Client: The target is a DUF892 family protein from Bacteroidota, with this sequence: MKIVSIFAGKLYALKYVGQSQNELRRLLAFWQDPQVVYNFLKANTADLPKNKTIFQLAEMIADDAETIEDTLNQLTNDEFNRLEEFFKPLNNLETNIRSLSLQKGREQYLRLYSIKIDDNCFLITGGAIKLTRFMEERSHTADELGKIKQCRDYLGTQGIFDIDSLQEWIKEQ

The starting minibinder is: QEENIEVLEFFIKLMRRRLRRRLASSSSSSDDTDGFIFRDSIERLKKKLKELEKELKKKKKEAA

Backbone model:
């Protein structure tokens, strides 16, 4: 796997073996493609919220993906921004595993996962469209947890544990 | 048949809205080439929209 710099010192994304794009670019392209999202929702109809149509969900997903893209670009253009406020701990046990949070009190179907490398430095491992109340009960979210573990193990084998070791590793590639 | 036309109309609606938002923001610092996270360019969005509109026209002609 490769580590792609999105904004040096702050934001990185994985590019997995056999993939043509890093995870951030792949996910934003996926989520903003109406045909791809529609087909995903059709394949997962059992999980759809009862009060929303496929069209309503696809529209919300496209809007959320655009908001993610706009927010990340704004955060990288502002020297005083704090990505840490944007990437919240996924659970209390593994506080370096992060999930993107756009808005409070609004239902969000998109998940963008990262590992905190250092203060205000994050590595995107993947993401998903989350349709269920119980995030861990579906194969696509279980696959994302597997990718996070794979990334964490890879960082360990490469001696990457902070921003300095990450930047040294990138220079040697 | 009707599902295919309705679905294509929905896709076109979303792509037109996305293009409108990009055009509205093109005079700001959020242009396609100004962000570090590369976006689909306005030209690529226009091309995708034209392809969808062509497909819709074809489907409507086949249904007539």
């Amino acid at each position: 796997m490769k580590i792609v710099s999105i904004f040096a010192g702050k934001l990185y994304a994985l590019k997995y073996v056999g993939q043509s794009q890093n995870e951030l670019r792949r996910l934003l392209a996926f989520w903003q493609d109406p045909q791809v999202v529609y087909n995903f929702l059709k394949a997962n109809t059992a999980d759809l919220p009862k009060n929303k149509t496929i069209f309503q969900l696809a529209e919300m997903i496209a809007d959320d993906a655009e908001t993610i893209e706009d927010t990340l670009n704004q955060l990288t253009n502002d020297e005083f921004n704090r990505l840490e406020e944007f990437f919240k701990p996924l659970n209390n046990l593994e506080t370096n595993i992060r999930s993107l949070s756009l808005q409070k009190g609004r239902e969000q179907y998109l998940r963008l996962y990262s590992i905190k490398i250092d203060d205000n430095c994050f590595l995107i491992t993947g993401g998903a469209i989350k349709l269920t109340r119980f995030m861990e009960e579906r194969s696509h979210t279980a696959d994302e947890l597997g990718k996070i573990k794979q990334c964490r193990d890879y960082l360990g084998t490469q001696g990457i544990f902070d921003i300095d070791s990450l930047q040294e590793w990138i220079k040697e590639q | 048949q009707e599902e295919n036309i309705e679905v294509l109309e929905f896709f076109i609606k979303l792509m037109r809205r996305r293009l409108r938002r990009r055009l509205a923001s093109s005079s700001s610092s959020s242009d396609d080439t100004d962000g570090f996270i590369f976006r689909d360019s306005i030209e690529r969005l226009k091309k995708k929209l034209k392809e969808l509109e062509k497909e819709l026209k074809k489907k409507k002609k086949e249904a007539a």

Consultant: The structures and effects on binding that follow are computed, so treat them as plausible estimates rather than measurements.

Client: What happens with R22K and F36L in the binder?

Consultant: The pair comes out behind in the prediction, so the starting design remains the template, the best so far on which each round builds. Binder F36, in a loop, lies against target I6, F7, N73 and T76, whereas leucine finds no lasting contact. On helix 1, K22 trades arginine's salt bridge with target E69 for one with D70. Either mutation could be responsible.

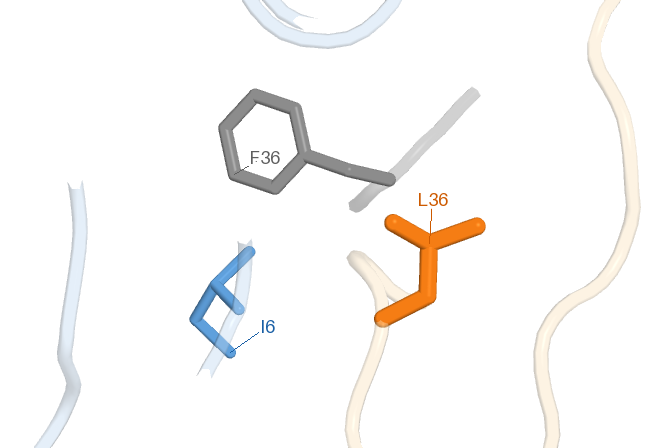
Binder F36L near target I6, with the old binder laid onto the new pose, the old side chain gray, the new one orange and target residues blue. The close-ups each come from a single predicted structure, whose polar contacts are dashed; the text follows the consensus of the predictions, so the two can differ.

Client: How do V7I and F11L fare?

Consultant: They fall behind in the prediction. Both sit on the binder's helix 1. I7 keeps target Y38 but loses F55, while L11 keeps target P34 and Q35 but loses Y38. Thinner packing against those aromatic rings is a plausible cost.

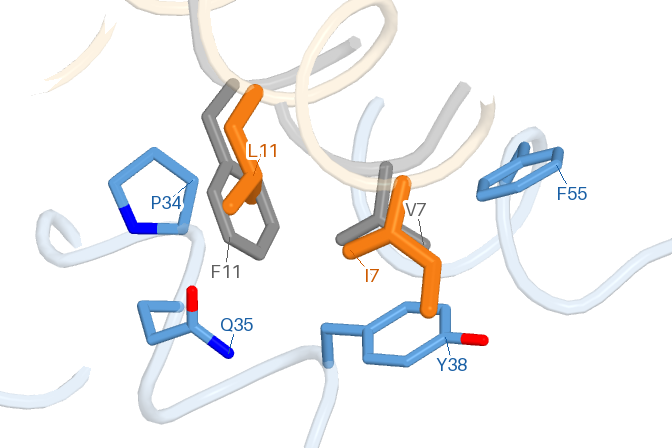
Binder V7I and F11L with target P34, Q35, Y38 and F55.

Client: What about E3W with F10W?

Consultant: That design comes out behind the template. In the binder's opening loop, W3 exchanges a salt bridge with target K42 for packing on Q35, Y38 and N39. W10 adds target P34 to its contacts with F55 and A58. Further along, binder I37 loses target L72 and N73, so the local gains may be offset elsewhere.

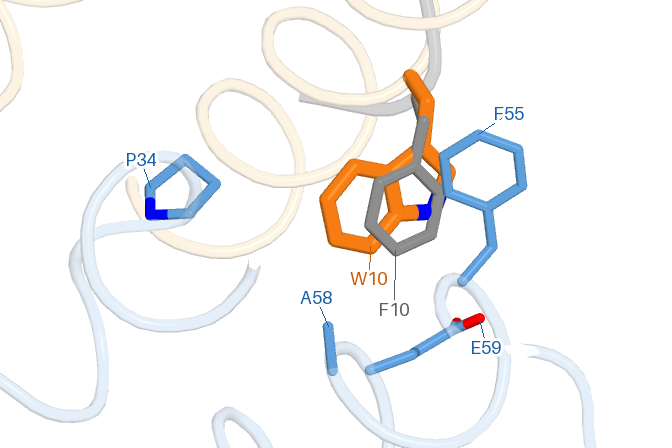
Binder F10W with target P34, F55, A58 and E59.

Client: And F10Y together with R22L?

Consultant: The prediction puts it behind. Binder Y10 hydrogen bonds to the backbone of target F55 but leaves A58, and the pose shifts. Uncharged L22 cannot keep the salt bridge to target E69 and only grazes it, which may be part of the penalty.

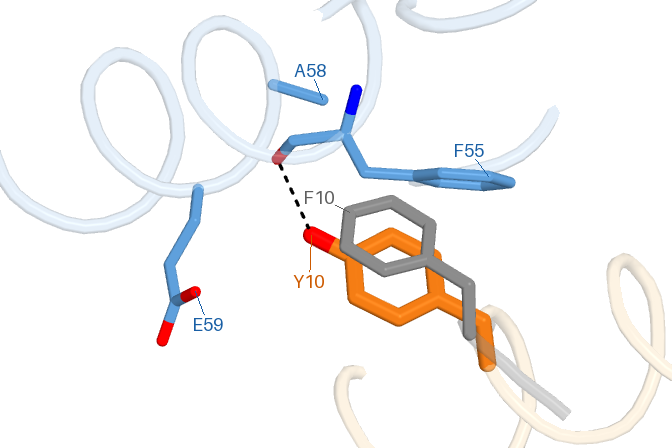
Binder F10Y with target F55, A58 and E59.

Client: Suppose F10Y is paired with R39M.

Consultant: This comes out level, and the template stays. Y10 rests on target F55 and hydrogen bonds to E59. In the binder's loop, M39 gives up arginine's salt bridges to target E69 and D70, but in the shifted pose binder R18 pairs with target D63 and E66, perhaps compensating. Tyrosine at position 10 can apparently be tolerated.

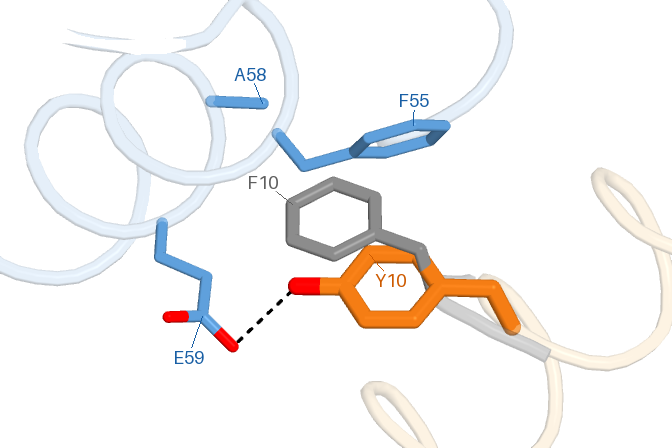
Binder F10Y alongside target F55, A58 and E59.

Client: What do E3D and R21S do?

Consultant: They leave the prediction about even. The shorter D3 no longer reaches target K42. On helix 1, S21 replaces salt bridges to target D63 and E66 with a hydrogen bond to E66. Those charge pairs seem dispensable here, perhaps because water competes for them.

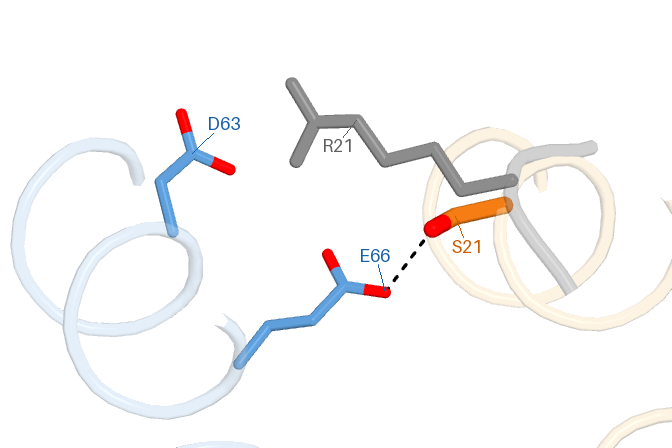
Binder R21S with target D63 and E66.

Client: How about E6V with R22K?

Consultant: The template stays ahead of that one. On helix 1, V6 loses the contact glutamate makes with target F55, and binder I37 also parts from target L24 and L72. K22 preserves the salt bridge to target E69, so that pairing alone is evidently not enough.

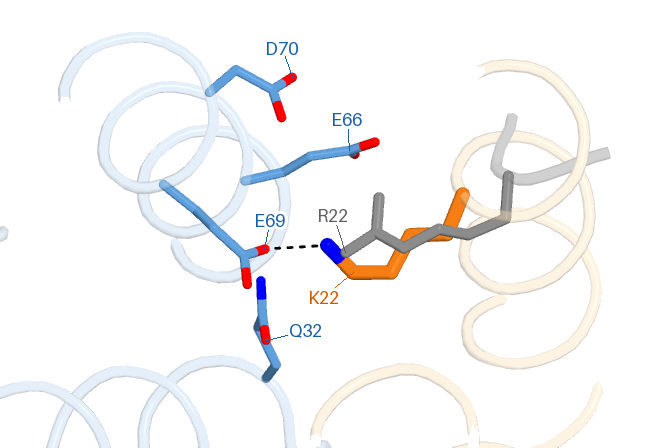
Binder R22K with target Q32, E66, E69 and D70.

Client: What comes of F11K and R22L?

Consultant: They come out behind as well. K11 still touches target P34 and Q35 but misses Y38, just as leucine does, and L22 has no stable partner. Every design replacing binder R22 has trailed, which suggests arginine suits that acidic patch, although a second mutation is always present.

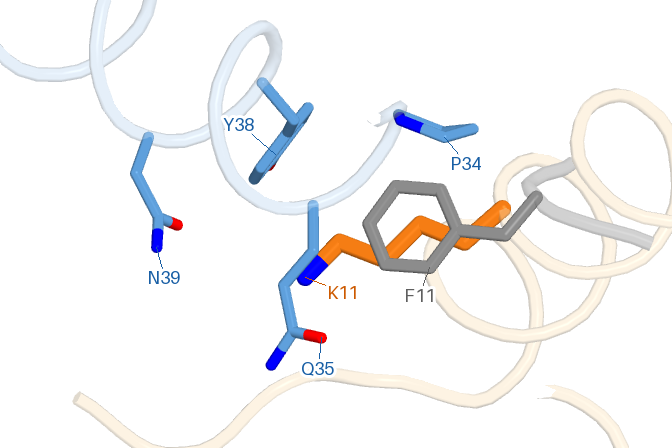
Binder F11K with target P34, Q35, Y38 and N39.

Client: And if F36L comes with E6I?

Consultant: The prediction is essentially unchanged, so neither is kept. Binder I6 lies on target F55, as glutamate does. L36 holds target I6 and F7 this time, while losing N73 and T76. The ring at binder position 36 therefore looks optional, and F36L alone may not explain the first round.

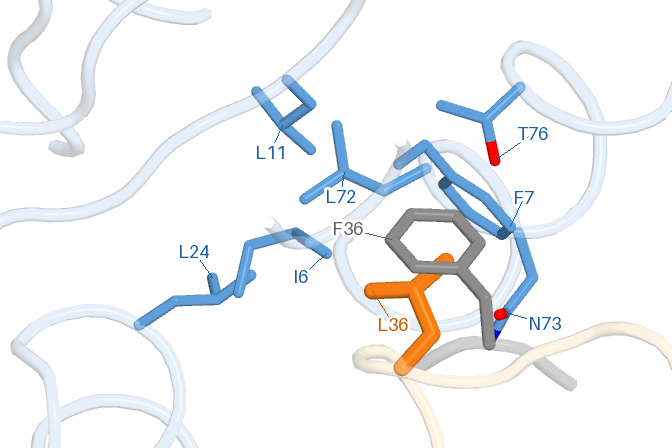
Binder F36L with target I6, F7, L11, L24, L72, N73 and T76.

Client: Where do R18D and L52Y land?

Consultant: They come out ahead in the prediction, and both enter the template. On helix 2, L52 has no steady partner, whereas Y52 packs against target Q35 and hydrogen bonds to it. On helix 1, D18 gives up arginine's hydrogen bond to the backbone of target Q32 and hardly meets that residue. The new tyrosine contact is an appealing explanation, but the pose also shifts, and neither mutation is tested alone.

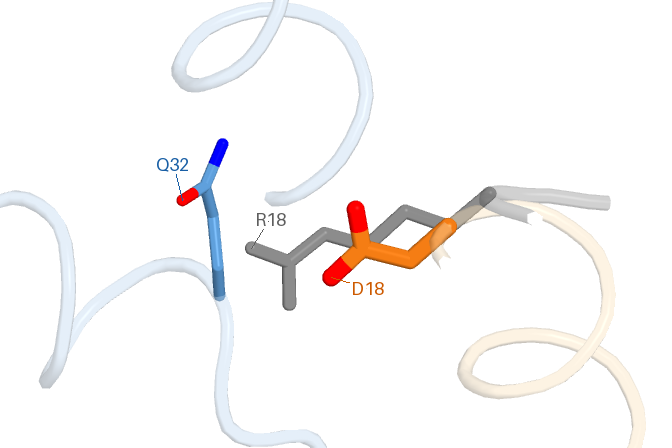
Binder R18D with target Q32.

Client: What do E6Y and V7I do on that template?

Consultant: The result is a tie, and the template is retained. Y6 covers target F55, as glutamate does, and I7 keeps both target Y38 and F55. Extra bulk brings no new partners, but isoleucine seems acceptable when the F55 contact survives.

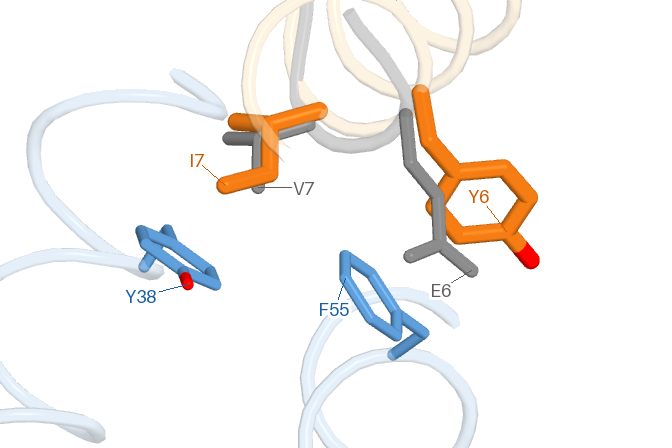
Binder E6Y and V7I with target Y38 and F55.

Client: What about L14D and I37F?

Consultant: That design comes out far behind, with no reliable pose predicted. In the template, L14 on helix 1 rests on target P34 and E59, and loop residue I37 on target I6 and L24. Aspartate would put negative charge near E59, and phenylalanine might crowd the loop's site. Without a trustworthy structure, both ideas are conjecture.

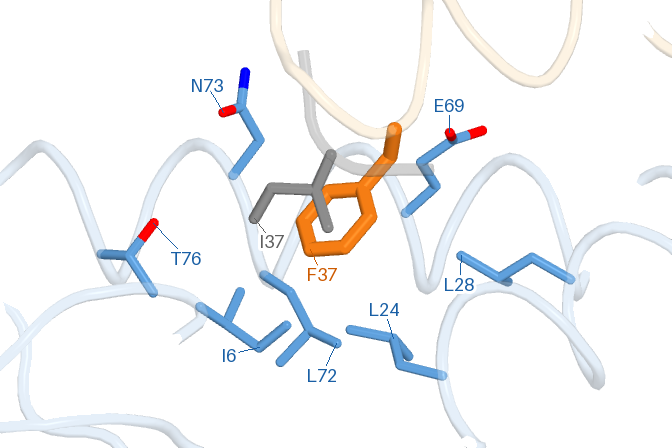
Binder I37F with target I6, L24, L28, E69, L72, N73 and T76.

Client: How does F11L do alongside R21N?

Consultant: It trails in the prediction. L11 again loses target Y38, and binder Y52 loses its hydrogen bond to target Q35. N21 still touches target E66 but cannot make arginine's salt bridges, which in this template go to E69 and D70. The recurring loss of Y38 suggests that position 11 needs its ring, though R21N may contribute.

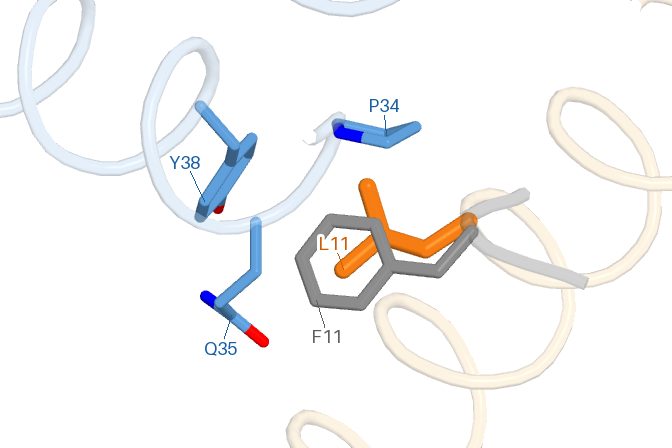
Binder F11L with target P34, Q35 and Y38.

Client: And V7M with G35S?

Consultant: This pair also ends up behind. In the binder's loop, S35 gains a hydrogen bond to target N73 where glycine has no steady contact. M7 keeps target Y38 but loses F55, echoing the round with V7I and F11L. That loss may matter, as may the reduced flexibility of a loop without its glycine.

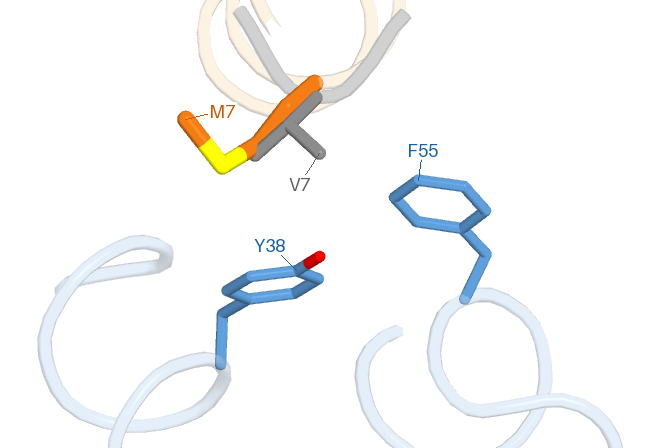
Binder V7M with target Y38 and F55.

Client: What happens with F38L and Y52F?

Consultant: They come out on a par with the template, which stays. Binder F38, in the loop, lies against target E69 and N73 and makes a backbone hydrogen bond with R25, while L38 only brushes R25. F52 still packs on target Q35 but lacks the hydroxyl for hydrogen bonding, so that bond appears nonessential.

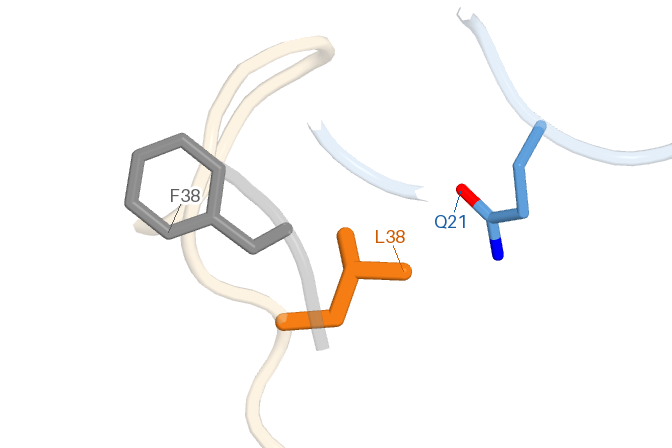
Binder F38L near target Q21, with the old binder laid onto the new pose.

Client: What is the outcome for V7E and F38H?

Consultant: Neither ahead nor behind, so they are not carried forward. E7 keeps the packing on target Y38 and F55, adding a hydrogen bond to Y38 and a salt bridge to K42. H38 hydrogen bonds to target R25 instead of packing on E69 and N73, and the pose shifts. Position 7 seems to accept a charge, possibly because glutamate's methylenes still meet both rings.

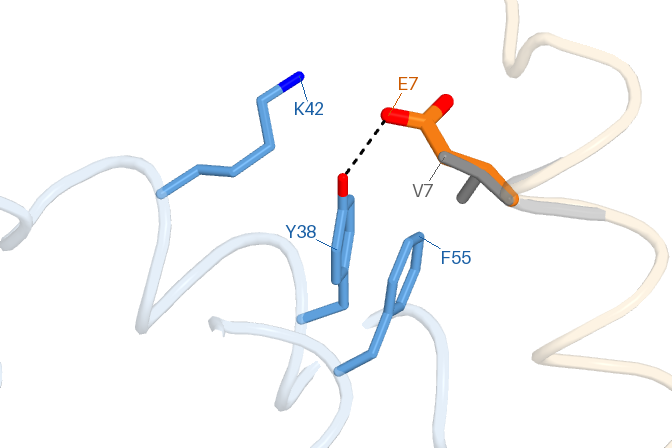
Binder V7E with target Y38, K42 and F55.

Client: How do E3Y and L14W fare?

Consultant: The prediction puts them ahead, and both join the template. Where E3 only skims target Q35, Y38 and N39, Y3 packs against them and hydrogen bonds to Q35 and N39. L14 touches target P34 and E59, whereas W14 spreads over Q32, D33, P34, V37, A58 and A62 and hydrogen bonds to the backbone of Q32. Both aromatics offer a broad face plus a polar group, which plausibly suits this mixed surface. Their separate shares are unknown.

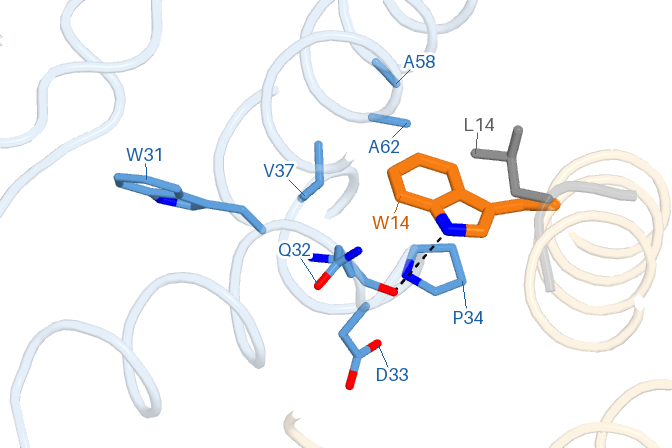
Binder L14W with target W31, Q32, D33, P34, V37, A58 and A62.

Client: What about F10Q with D32E?

Consultant: They drop far behind in the prediction. Binder F10 covers target F55, A58 and E59, but Q10 retains only F55. The pose shifts, and binder W14 loses its hydrogen bond to target Q32. Loop position 32 of the binder has no steady contact before or after, so losing the ring at position 10 is the likelier cause.

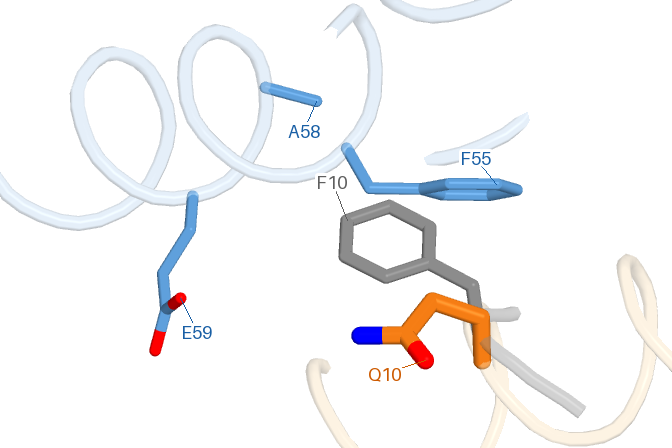
Binder F10Q with target F55, A58 and E59.

Client: Which design is best overall?

Consultant: The one carrying E3Y, L14W, R18D and L52Y comes out far ahead of the start, with a confidently predicted interface: QEYNIEVLEFFIKWMRRDLRRRLASSSSSSDDTDGFIFRDSIERLKKKLKEYEKELKKKKKEAA

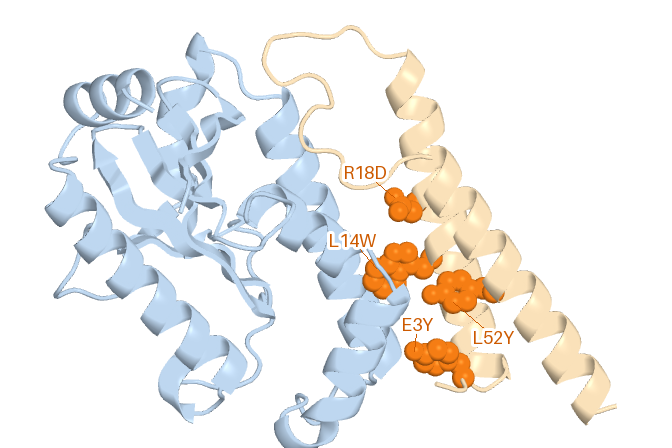
The whole final complex, with the target pale blue, the binder pale orange and side chains that differ from the start as orange spheres.

Client: So what does this target want from a binder?

Consultant: The predictions favor an aromatic face along helix 1 and the loop before it. That means binder F10 on target F55 and A58, F11 on P34, Q35 and Y38, W14 between P34, V37 and A62, and Y3 beside Q35 and N39. Binder position 7 does best touching both target Y38 and F55, as valine does, and an aromatic at position 52 can rest on target Q35.

Binder R17, R21 and R22 meet the acidic stretch of target D63, E66, E69 and D70, with R22 apparently most worth keeping. Binder positions 6, 36 and 38 look more forgiving. Since all mutations come in pairs, these preferences are inferences, but the predictions argue against removing the rings at binder positions 10 and 11, losing the reach from position 7 to target F55, or combining aspartate at 14 with phenylalanine at 37.